The binder in this run covered a surface of a thioredoxin-dependent peroxiredoxin from Agaricomycetes, where helices, strands and loops formed a largely hydrophobic patch with polar edges. Nothing was measured: the structures were predicted, and each effect on binding was a computed judgment of the interface.

Target sequence: MAPQHPLIDKPAPSFSIPDSNGELFRFPPEKEGKPVQKPIALFFYPESGTYGCTREACQFRDALVENDIYKRSDVLVVGVSSDPVEKQNAFVEKYKLSYPVLSDTDHAVHKAYQIGRGMLGLTDARITFVIDRNGIVK

Starting binder, a minibinder of 64 residues: QNIFGALGPELALITLAGVNGFLSRSESLRKIEKLRKITEKHKDEDKEDYKIMMENIEYSEKIV

In silico complex, binder last:
Amino acid sequence: MAPQHPLIDKPAPSFSIPDSNGELFRFPPEKEGKPVQKPIALFFYPESGTYGCTREACQFRDALVENDIYKRSDVLVVGVSSDPVEKQNAFVEKYKLSYPVLSDTDHAVHKAYQIGRGMLGLTDARITFVIDRNGIVK
Amino acid sequence: QNIFGALGPELALITLAGVNGFLSRSESLRKIEKLRKITEKHKDEDKEDYKIMMENIEYSEKIV
């Protein structure tokens, strides 16, 4: 990443947007009123159902099952795109994704995370934020 | 198919494990080096994905 993302070493922005079931998902998730202290991979992708995005989502799913180090670290994976809830639901159900996939239809979360755009500004960038257990973007 | 869709998630998870202390720096760097070699072998499959992946690898090597 040639320019450093402005969120590096800063708290991950919080938000609440619908998950694939249409239910508001609070990020970071809370346990007993406090943010969970888990390592988090928050990945943004352009569009549910495309081959590249599907492969990425499925690799996260498979790695969490197949590798004991990620299981012991209790990593939380959260996916985000601007697709509507119904499209996210179809994506999660078809590929049996084991983690929340969120619908940012108004781009508010993309803006908070300062997600750049692809060529000509027509597609959202694909980027993954690694967020440590204290909620700090690395 | 585009291998970079599988490499990105693996790099992110290795990096998370490294920065949170579940892997030592040397273990993290060894795992990242395997991804670097795969990335370099597939450079011509998608030049833009290759560039992005290499930038992310270099950043991960710095912070683990």
């Amino acid at each position: 990443m040639a320019p450093q993302h402005p969120l590096i070493d800063k708290p991950a922005p919080s938000f609440s947007i619908p998950d694939s079931n249409g239910e508001l998902f609070r990020f970071p998730p809370e346990k007993e009123g406090k943010p969970v202290q888990k390592p988090i991979a928050l990945f943004f992708y352009p569009e549910s159902g495309t081959y590249g995005c599907t492969r990425e989502a499925c690799q996260f799913r498979d790695a969490l099952v197949e590798n004991d180090i990620y299981k012991r670290s209790d990593v939380l994976v959260v996916g985000v795109s601007s697709d509507p809830v119904e499209k996210q639901n179809a994506f999660v159900e078809k590929y049996k994704l084991s983690y929340p996939v969120l619908s940012d239809t108004d781009h508010a979360v993309h803006k908070a995370y300062q997600i750049g755009r692809g060529m000509l500004g027509l597609t959202d960038a694909r980027i993954t934020f690694v967020i440590d257990r204290n909620g700090i973007v690395k | 198919q585009n291998i970079f869709g599988a490499l990105g998630p693996e790099l992110a998870l290795i990096t998370l494990a490294g920065v949170n202390g579940f892997l030592s720096r040397s273990e993290s760097l060894r795992k990242i080096e395997k991804l670097r070699k795969i990335t370099e072998k597939h450079k011509d499959e998608d030049k833009e994905d290759y560039k992005i992946m290499m930038e992310n690898i270099e950043y991960s090597e710095k912070i683990v």

The binder's first helix lay across the patch, with Leu13 against target Phe60, Tyr70 and Val75, and Leu16 against target Pro39, Ile40, Ala41 and Val130. The following loop covered target Ile69, and the third helix reached target Ile8 and Lys138. All substitutions were in the binder, and each step started from the best design so far.

## Step 1: Four scattered positions

I3L, E10M, L23E and Y59I came together. Ile3 had grazed target Arg55, Glu10 had hydrogen-bonded to target Tyr70, Leu23 had covered target Ile69, and Tyr59 had rested on target Ile8 and Lys138. Given these substitutions, predicted binding was diminished, and they were dropped. The variant could not be placed reliably. A charge beside the hydrophobic target Ile69 may have hurt, but no cause was isolated.

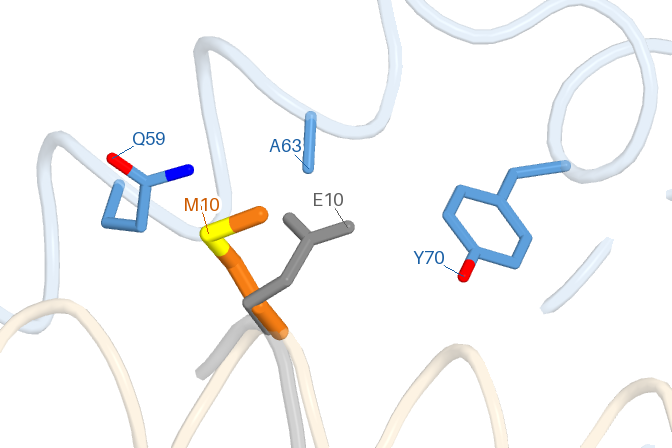
E10M with target Gln59, Ala63 and Tyr70; in close-ups the old side chain is gray, the new one orange and target residues blue. Here and below, any dashes link polar atoms that lie close in one sampled model; the text counts only contacts that most of the models share.

## Step 2: Proline in the first helix

P9N replaced a proline nestled against target Glu56, Gln59 and Phe60. Binding was expected to decrease, so proline stayed. No dependable bound structure emerged. Proline's compact, nonpolar ring probably suited target Phe60 better than an amide that needs hydrogen-bond partners.

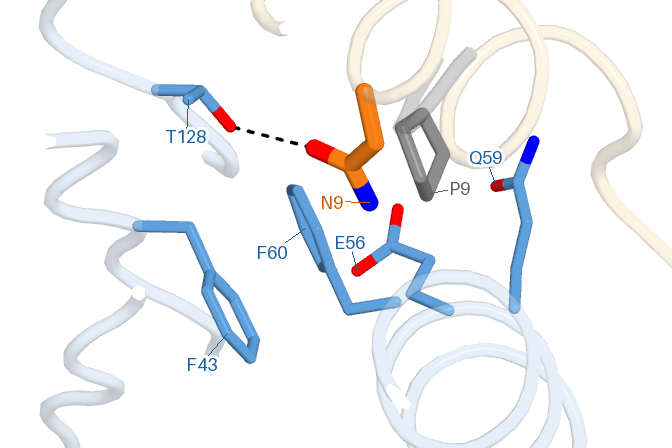
P9N with target Glu56, Gln59 and Phe60.

## Step 3: The amino terminus and first helix

Q1V, N2W, E10Y and L16W were combined. Gln1 had touched target Tyr51, Asn2's backbone had hydrogen-bonded to target Arg55, Glu10 had bonded to target Tyr70, and Leu16 had sat against the target's strands. The set was predicted to make the binder bind worse and was discarded. Its position on the target became uncertain. Any of the new aromatic rings might have crowded the interface.

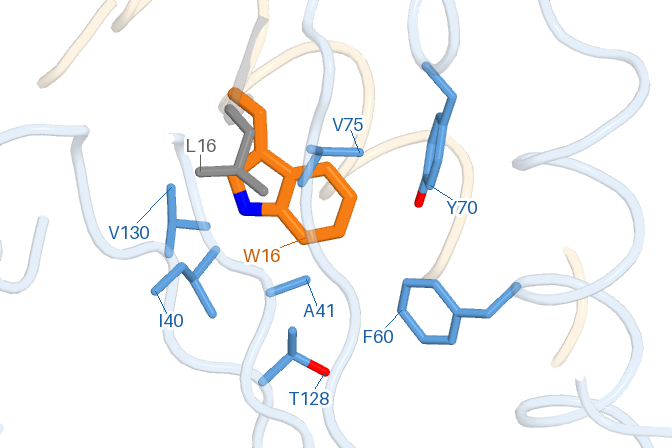
L16W with target Ile40, Ala41, Val75 and Val130.

## Step 4: Redistributing hydrophobic bulk

Next came I14A, A17L, F22L and E55F. Ile14 had brushed target Tyr70, Ala17 had lacked a steady partner, Phe22 had leaned on target Ile69 and Ser73, and Glu55 had skimmed target Ala2. The modelled association was about as strong as in the best design so far, which was retained. Leu17 reached target Ile69 and Tyr70, and Phe55 met target Ala2, while Leu22 made only faint contact. Gains and losses may have cancelled.

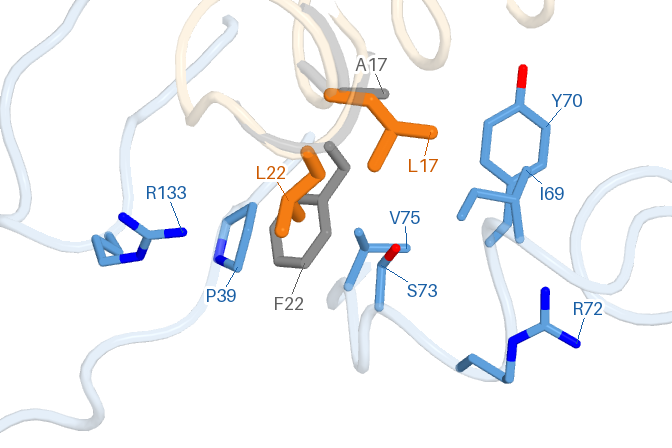
F22L and A17L with target Pro39, Ile69, Tyr70 and Ser73.

## Step 5: A larger ring on the third helix

Y59W enlarged the residue lying on target Ile8 and Lys138. Predicted binding was essentially unaltered, and tyrosine stayed. Tryptophan still touched target Ile8 and exchanged packing against target Lys138 for a hydrogen bond to its backbone, apparently an even trade.

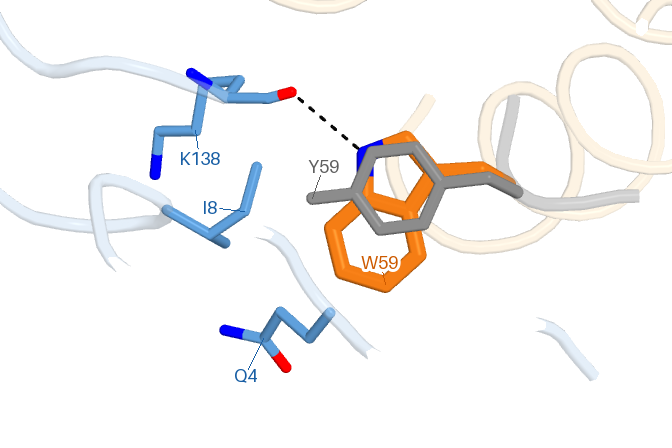
Y59W with target Gln4, Ile8 and Lys138.

## Step 6: Around target Phe60

A6T, P9K, L13W and E55S were tried together. Ala6 had touched target Gln59, Pro9 and Leu13 had both met target Phe60, and Glu55 had been marginal, near target Ala2. Binding was expected to fall, and the set was dropped. No trustworthy placement was found. A charge at position 9 or extra bulk at 13 could have disrupted the hydrophobic center, though neither was tested alone.

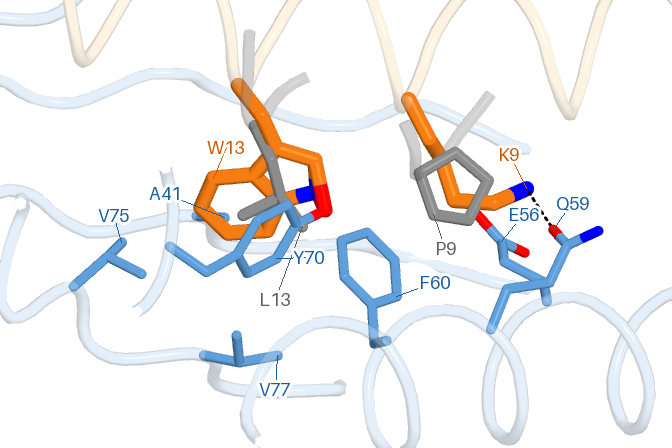
L13W and P9K with target Glu56, Phe60, Tyr70 and Val75.

## Step 7: Histidine at position 10

E10H replaced the hydrogen-bond partner of target Tyr70. The binder was predicted to bind about as before, so glutamate remained. His10 hydrogen-bonded to target Gln59 and lay against target Ala63, while binder Ile14 settled onto target Tyr70. This edge seemed to accept more than one polar arrangement.

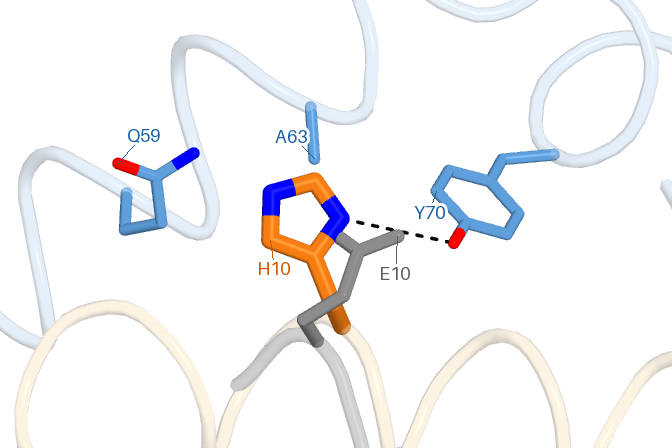
E10H with target Gln59, Ala63 and Tyr70.

## Step 8: Two acidic residues

A12E, N20S, F22D and Y59F came as a group. Ala12 had faced target Phe60, while Asn20 had touched target Pro39 and Asp132 and hydrogen-bonded with target Arg133. Phe22 had covered target Ile69 and Ser73, and Tyr59 target Ile8 and Lys138. The predicted association was weaker, and the group was set aside. The complex could not be modelled with confidence. Carboxylates against nonpolar surface, or the loss of asparagine's amide, were plausible causes.

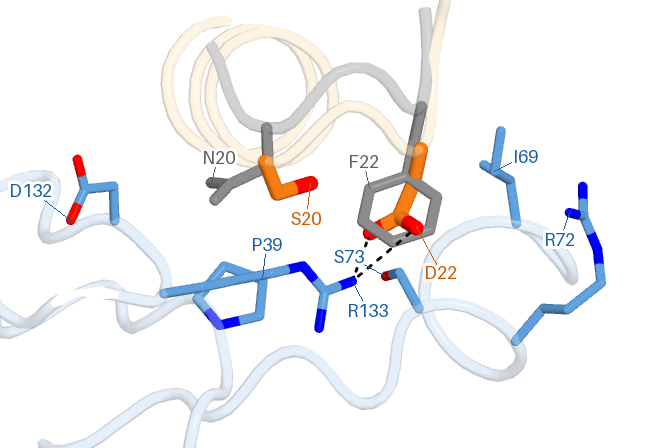
F22D and N20S with target Ile69, Ser73, Asp132 and Arg133.

## Step 9: Methionine at position 17

A17M lengthened a first-helix residue that had no steady target contact. Given this substitution, predicted binding was greatly improved, and the variant became the best design so far. Met17 reached target Pro39, Ile69, Tyr70, Ser73 and Val75, while binder Glu10 switched its hydrogen bond from target Tyr70 to Gln59. The flexible, nonpolar chain probably filled a hollow that alanine had left empty. Leucine had reached less of it in step 4, although other substitutions clouded that comparison.

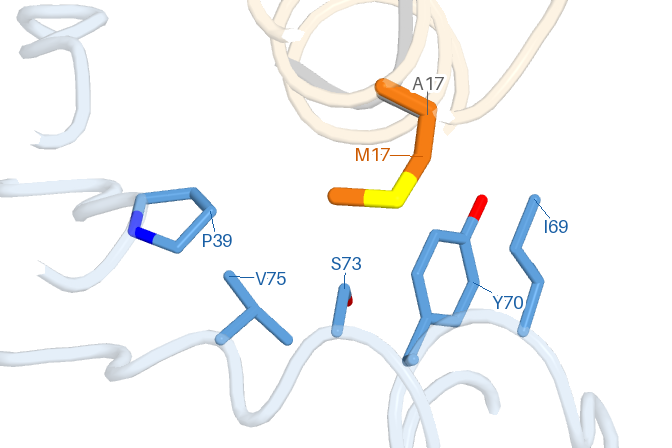
A17M with target Pro39, Ile69, Tyr70, Ser73 and Val75.

## Step 10: Leucine at position 12

A12L enlarged an alanine that now only grazed target Thr128 and Val130. Binding was expected to decrease relative to the Met17 design, so alanine stayed. Leu12 contacted target Ala41, Phe60, Thr128 and Val130, but binder Tyr59 lost target Ile8. The leucine may have acted as a wedge, making local contact at the expense of the overall fit.

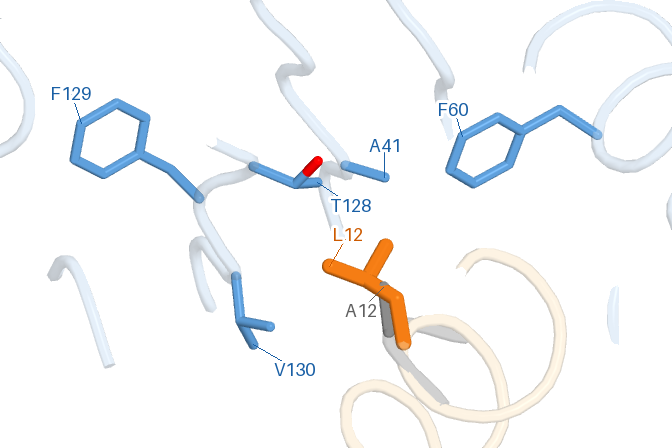
A12L with target Ala41, Phe60, Thr128 and Val130.

## Step 11: Tyrosine in the loop

L23Y changed the loop residue resting on target Ile69. It was predicted to make the binder bind better and was carried forward with Met17. Tyr23 had the same partner, so the contacts did not explain the gain, though a broad ring may have covered the isoleucine more fully.

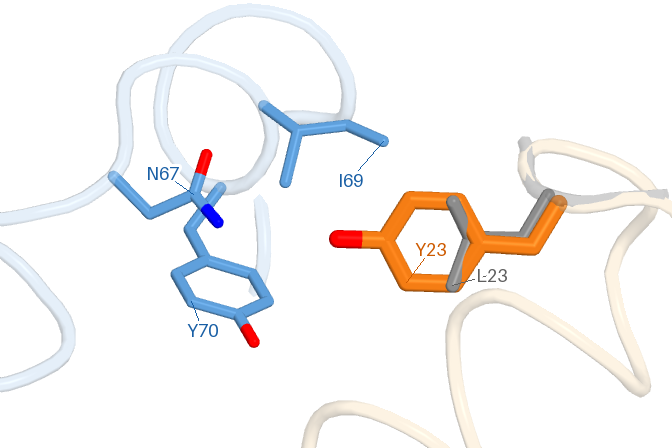
L23Y with target Asn67, Ile69 and Tyr70.

## Step 12: Tyrosine at position 5

G5Y added a side chain where glycine had skimmed target Arg55, Glu56 and Gln59. The modelled association was about as strong as before, and the substitution was not kept at this step. Tyr5 lay against target Gly52, Arg55 and Arg126. Covering this polar rim apparently earned little.

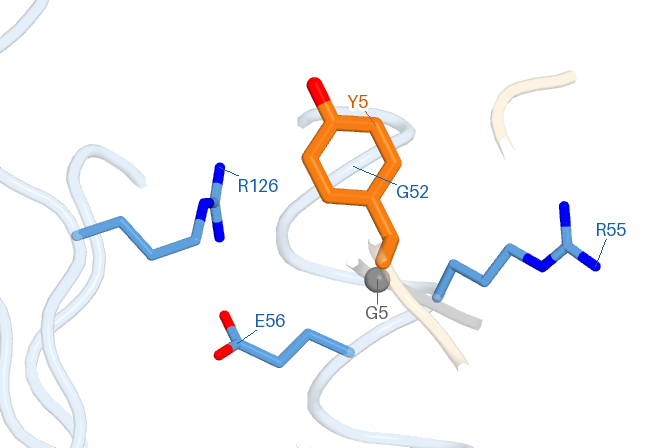
G5Y with target Gly52, Arg55, Glu56 and Arg126.

## Step 13: Substitutions around the edges

G5N, A6H, Y23V and Y59V were combined. Gly5 and Ala6 had lightly touched target Arg55 and Gln59, Tyr23 had covered target Ile69, and Tyr59 had leaned on target Lys138. Predicted binding was sharply diminished, and the set was discarded. Asn5 met target Gly52 and Arg55, and His6 hydrogen-bonded to target Gln59, but neither valine kept a steady contact. Their short reach was a likely cause, though not an isolated one.

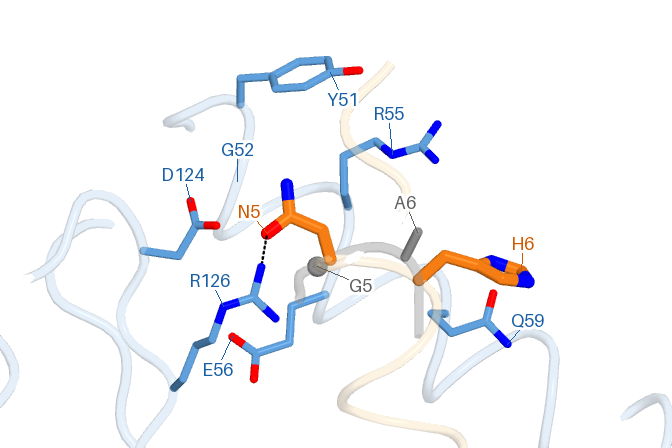
G5N and A6H with target Gly52, Arg55 and Gln59.

## Step 14: Valine at position 16

L16V shortened the residue against target Pro39, Ile40, Ala41 and Val130. Binding was expected to decrease, so leucine remained. Val16 kept target Pro39 and Val130 but lost Ile40 and Ala41. It probably left the floor of the pocket unfilled, and valine also favors helices less than leucine does.

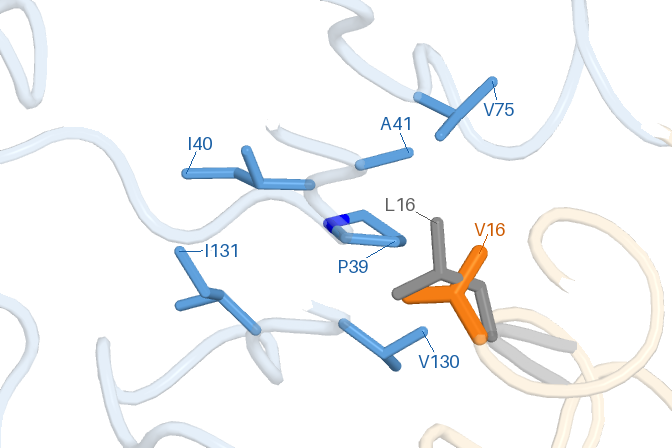
L16V with target Pro39, Ile40, Ala41 and Val130.

## Step 15: The first and third helices

G5Y, A6V, I52R and Y59R came together. Gly5 and Ala6 had brushed target Arg55 and Gln59, Ile52 had lacked a steady partner, and Tyr59 had touched target Lys138. The set was predicted to make the binder bind better, and all four were carried forward.

Tyr5 met target Gly52 and Arg126, Val6 rested on target Gln59, and Arg52 only grazed target Arg126. Arg59 lay along target Ile8 and hydrogen-bonded to target Gln4 and the backbone of target Lys138, a role suited to its long stem and polar tip. G5Y alone had been neutral, so the gain probably required at least one of the others.

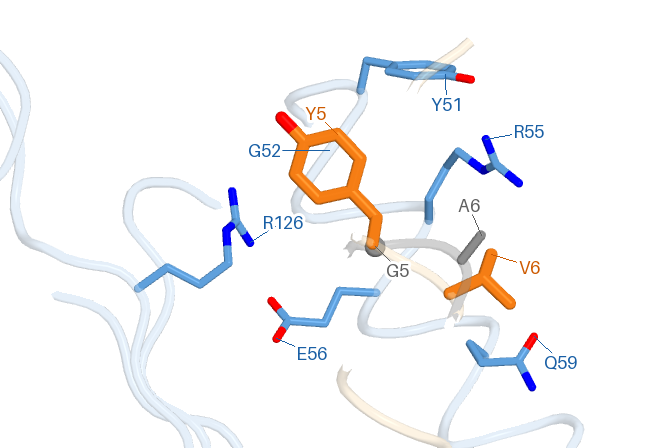
G5Y and A6V with target Gly52, Gln59 and Arg126.

## Step 16: Tryptophan at position 16

L16W, now on its own, replaced the leucine against target Pro39, Ile40, Ala41 and Val130. The predicted association was far weaker than in the best design so far, and leucine stayed. No reliable binding arrangement emerged. Together with step 14, this suggested a pocket of narrow size tolerance, underfilled by valine and overfilled by tryptophan.

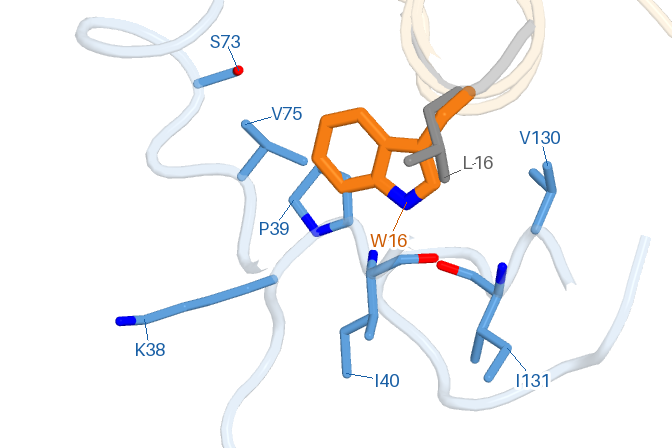
L16W, laid onto the earlier design's pose, with target Pro39, Ile40 and Val130.

## Step 17: Histidine at position 5

Y5H changed the ring lying on target Gly52 and Arg126. Predicted binding was essentially unaltered, and tyrosine was retained. His5 kept both partners, suggesting that a smaller ring sufficed.

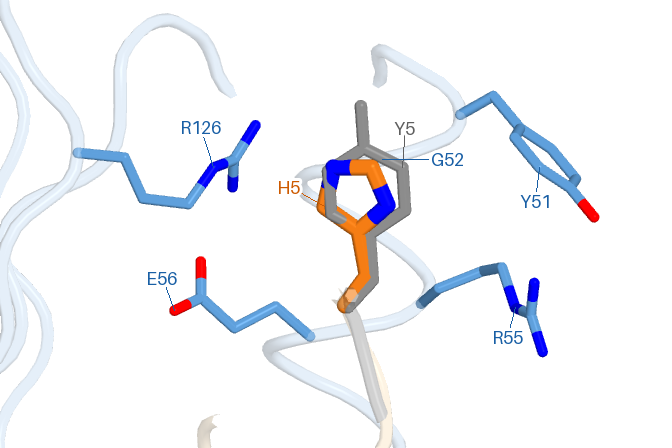
Y5H with target Gly52 and Arg126.

## Step 18: Aspartate at position 55

E55D shortened a third-helix residue that skimmed target Ala2. Binding was expected to stay level, so glutamate remained. Asp55 was just as peripheral and carried the same charge, which probably explained the indifference.

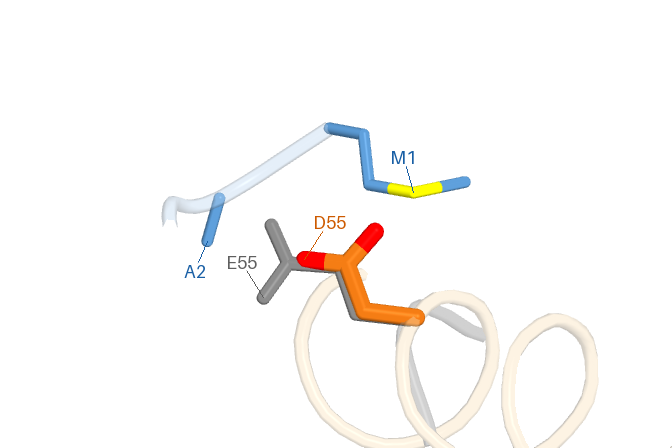
E55D with target Met1 and Ala2.

## Step 19: Glutamine at position 5

Y5Q removed the ring against target Gly52 and Arg126. The binder was predicted to bind about the same, and tyrosine stayed. Gln5 kept target Gly52 but lost Arg126, while binder Gln1 touched target Tyr51. The contact with target Arg126 appeared dispensable.

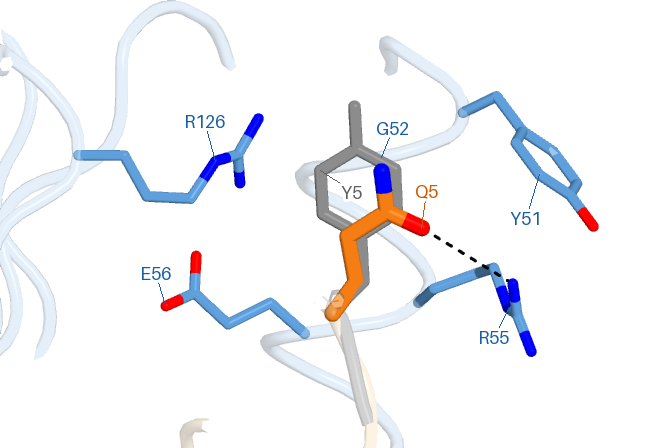
Y5Q with target Gly52 and Arg126.

## What the predictions favored

The best design overall came from step 15 and carried G5Y, A6V, A17M, L23Y, I52R and Y59R. Its interface was modelled with confidence, and its predicted binding was far better than that of the starting design.

Final binder: QNIFYVLGPELALITLMGVNGFYSRSESLRKIEKLRKITEKHKDEDKEDYKRMMENIERSEKIV

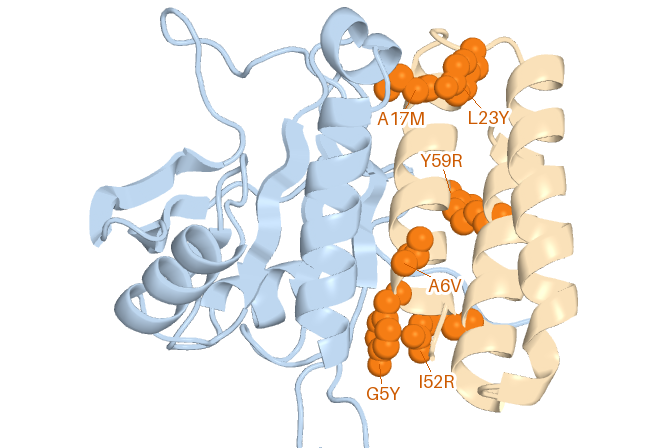
The final complex, with the target pale blue, the binder pale orange and side chains that differ from the start as orange spheres.

The predictions favored a first helix whose nonpolar side chains matched the space available. Methionine at binder position 17, among target Pro39, Ile69, Tyr70 and Ser73, gave the largest predicted gain. Leucine suited position 16 over the target's strands, proline suited position 9 beside target Phe60, and alanine was preferred to leucine at 12. Leu13 and the hydrogen-bonding Asn20 remained part of the interface, though neither was varied alone.

At the edges, the predictions favored aromatic cover for target Ile69, with Tyr23 beside Phe22. Position 59 accommodated long side chains able to reach target Ile8 and Lys138, and position 10 accepted either glutamate or histidine as a partner for target Gln59. Positions 5 and 55 were tolerant.

The predictions argued against shrinking or greatly enlarging Leu16, adding bulk at 12 and replacing Pro9 with a polar residue. Less certainly, because these substitutions came only in groups, they disfavored charges against the hydrophobic patch and short side chains at 23 and 59.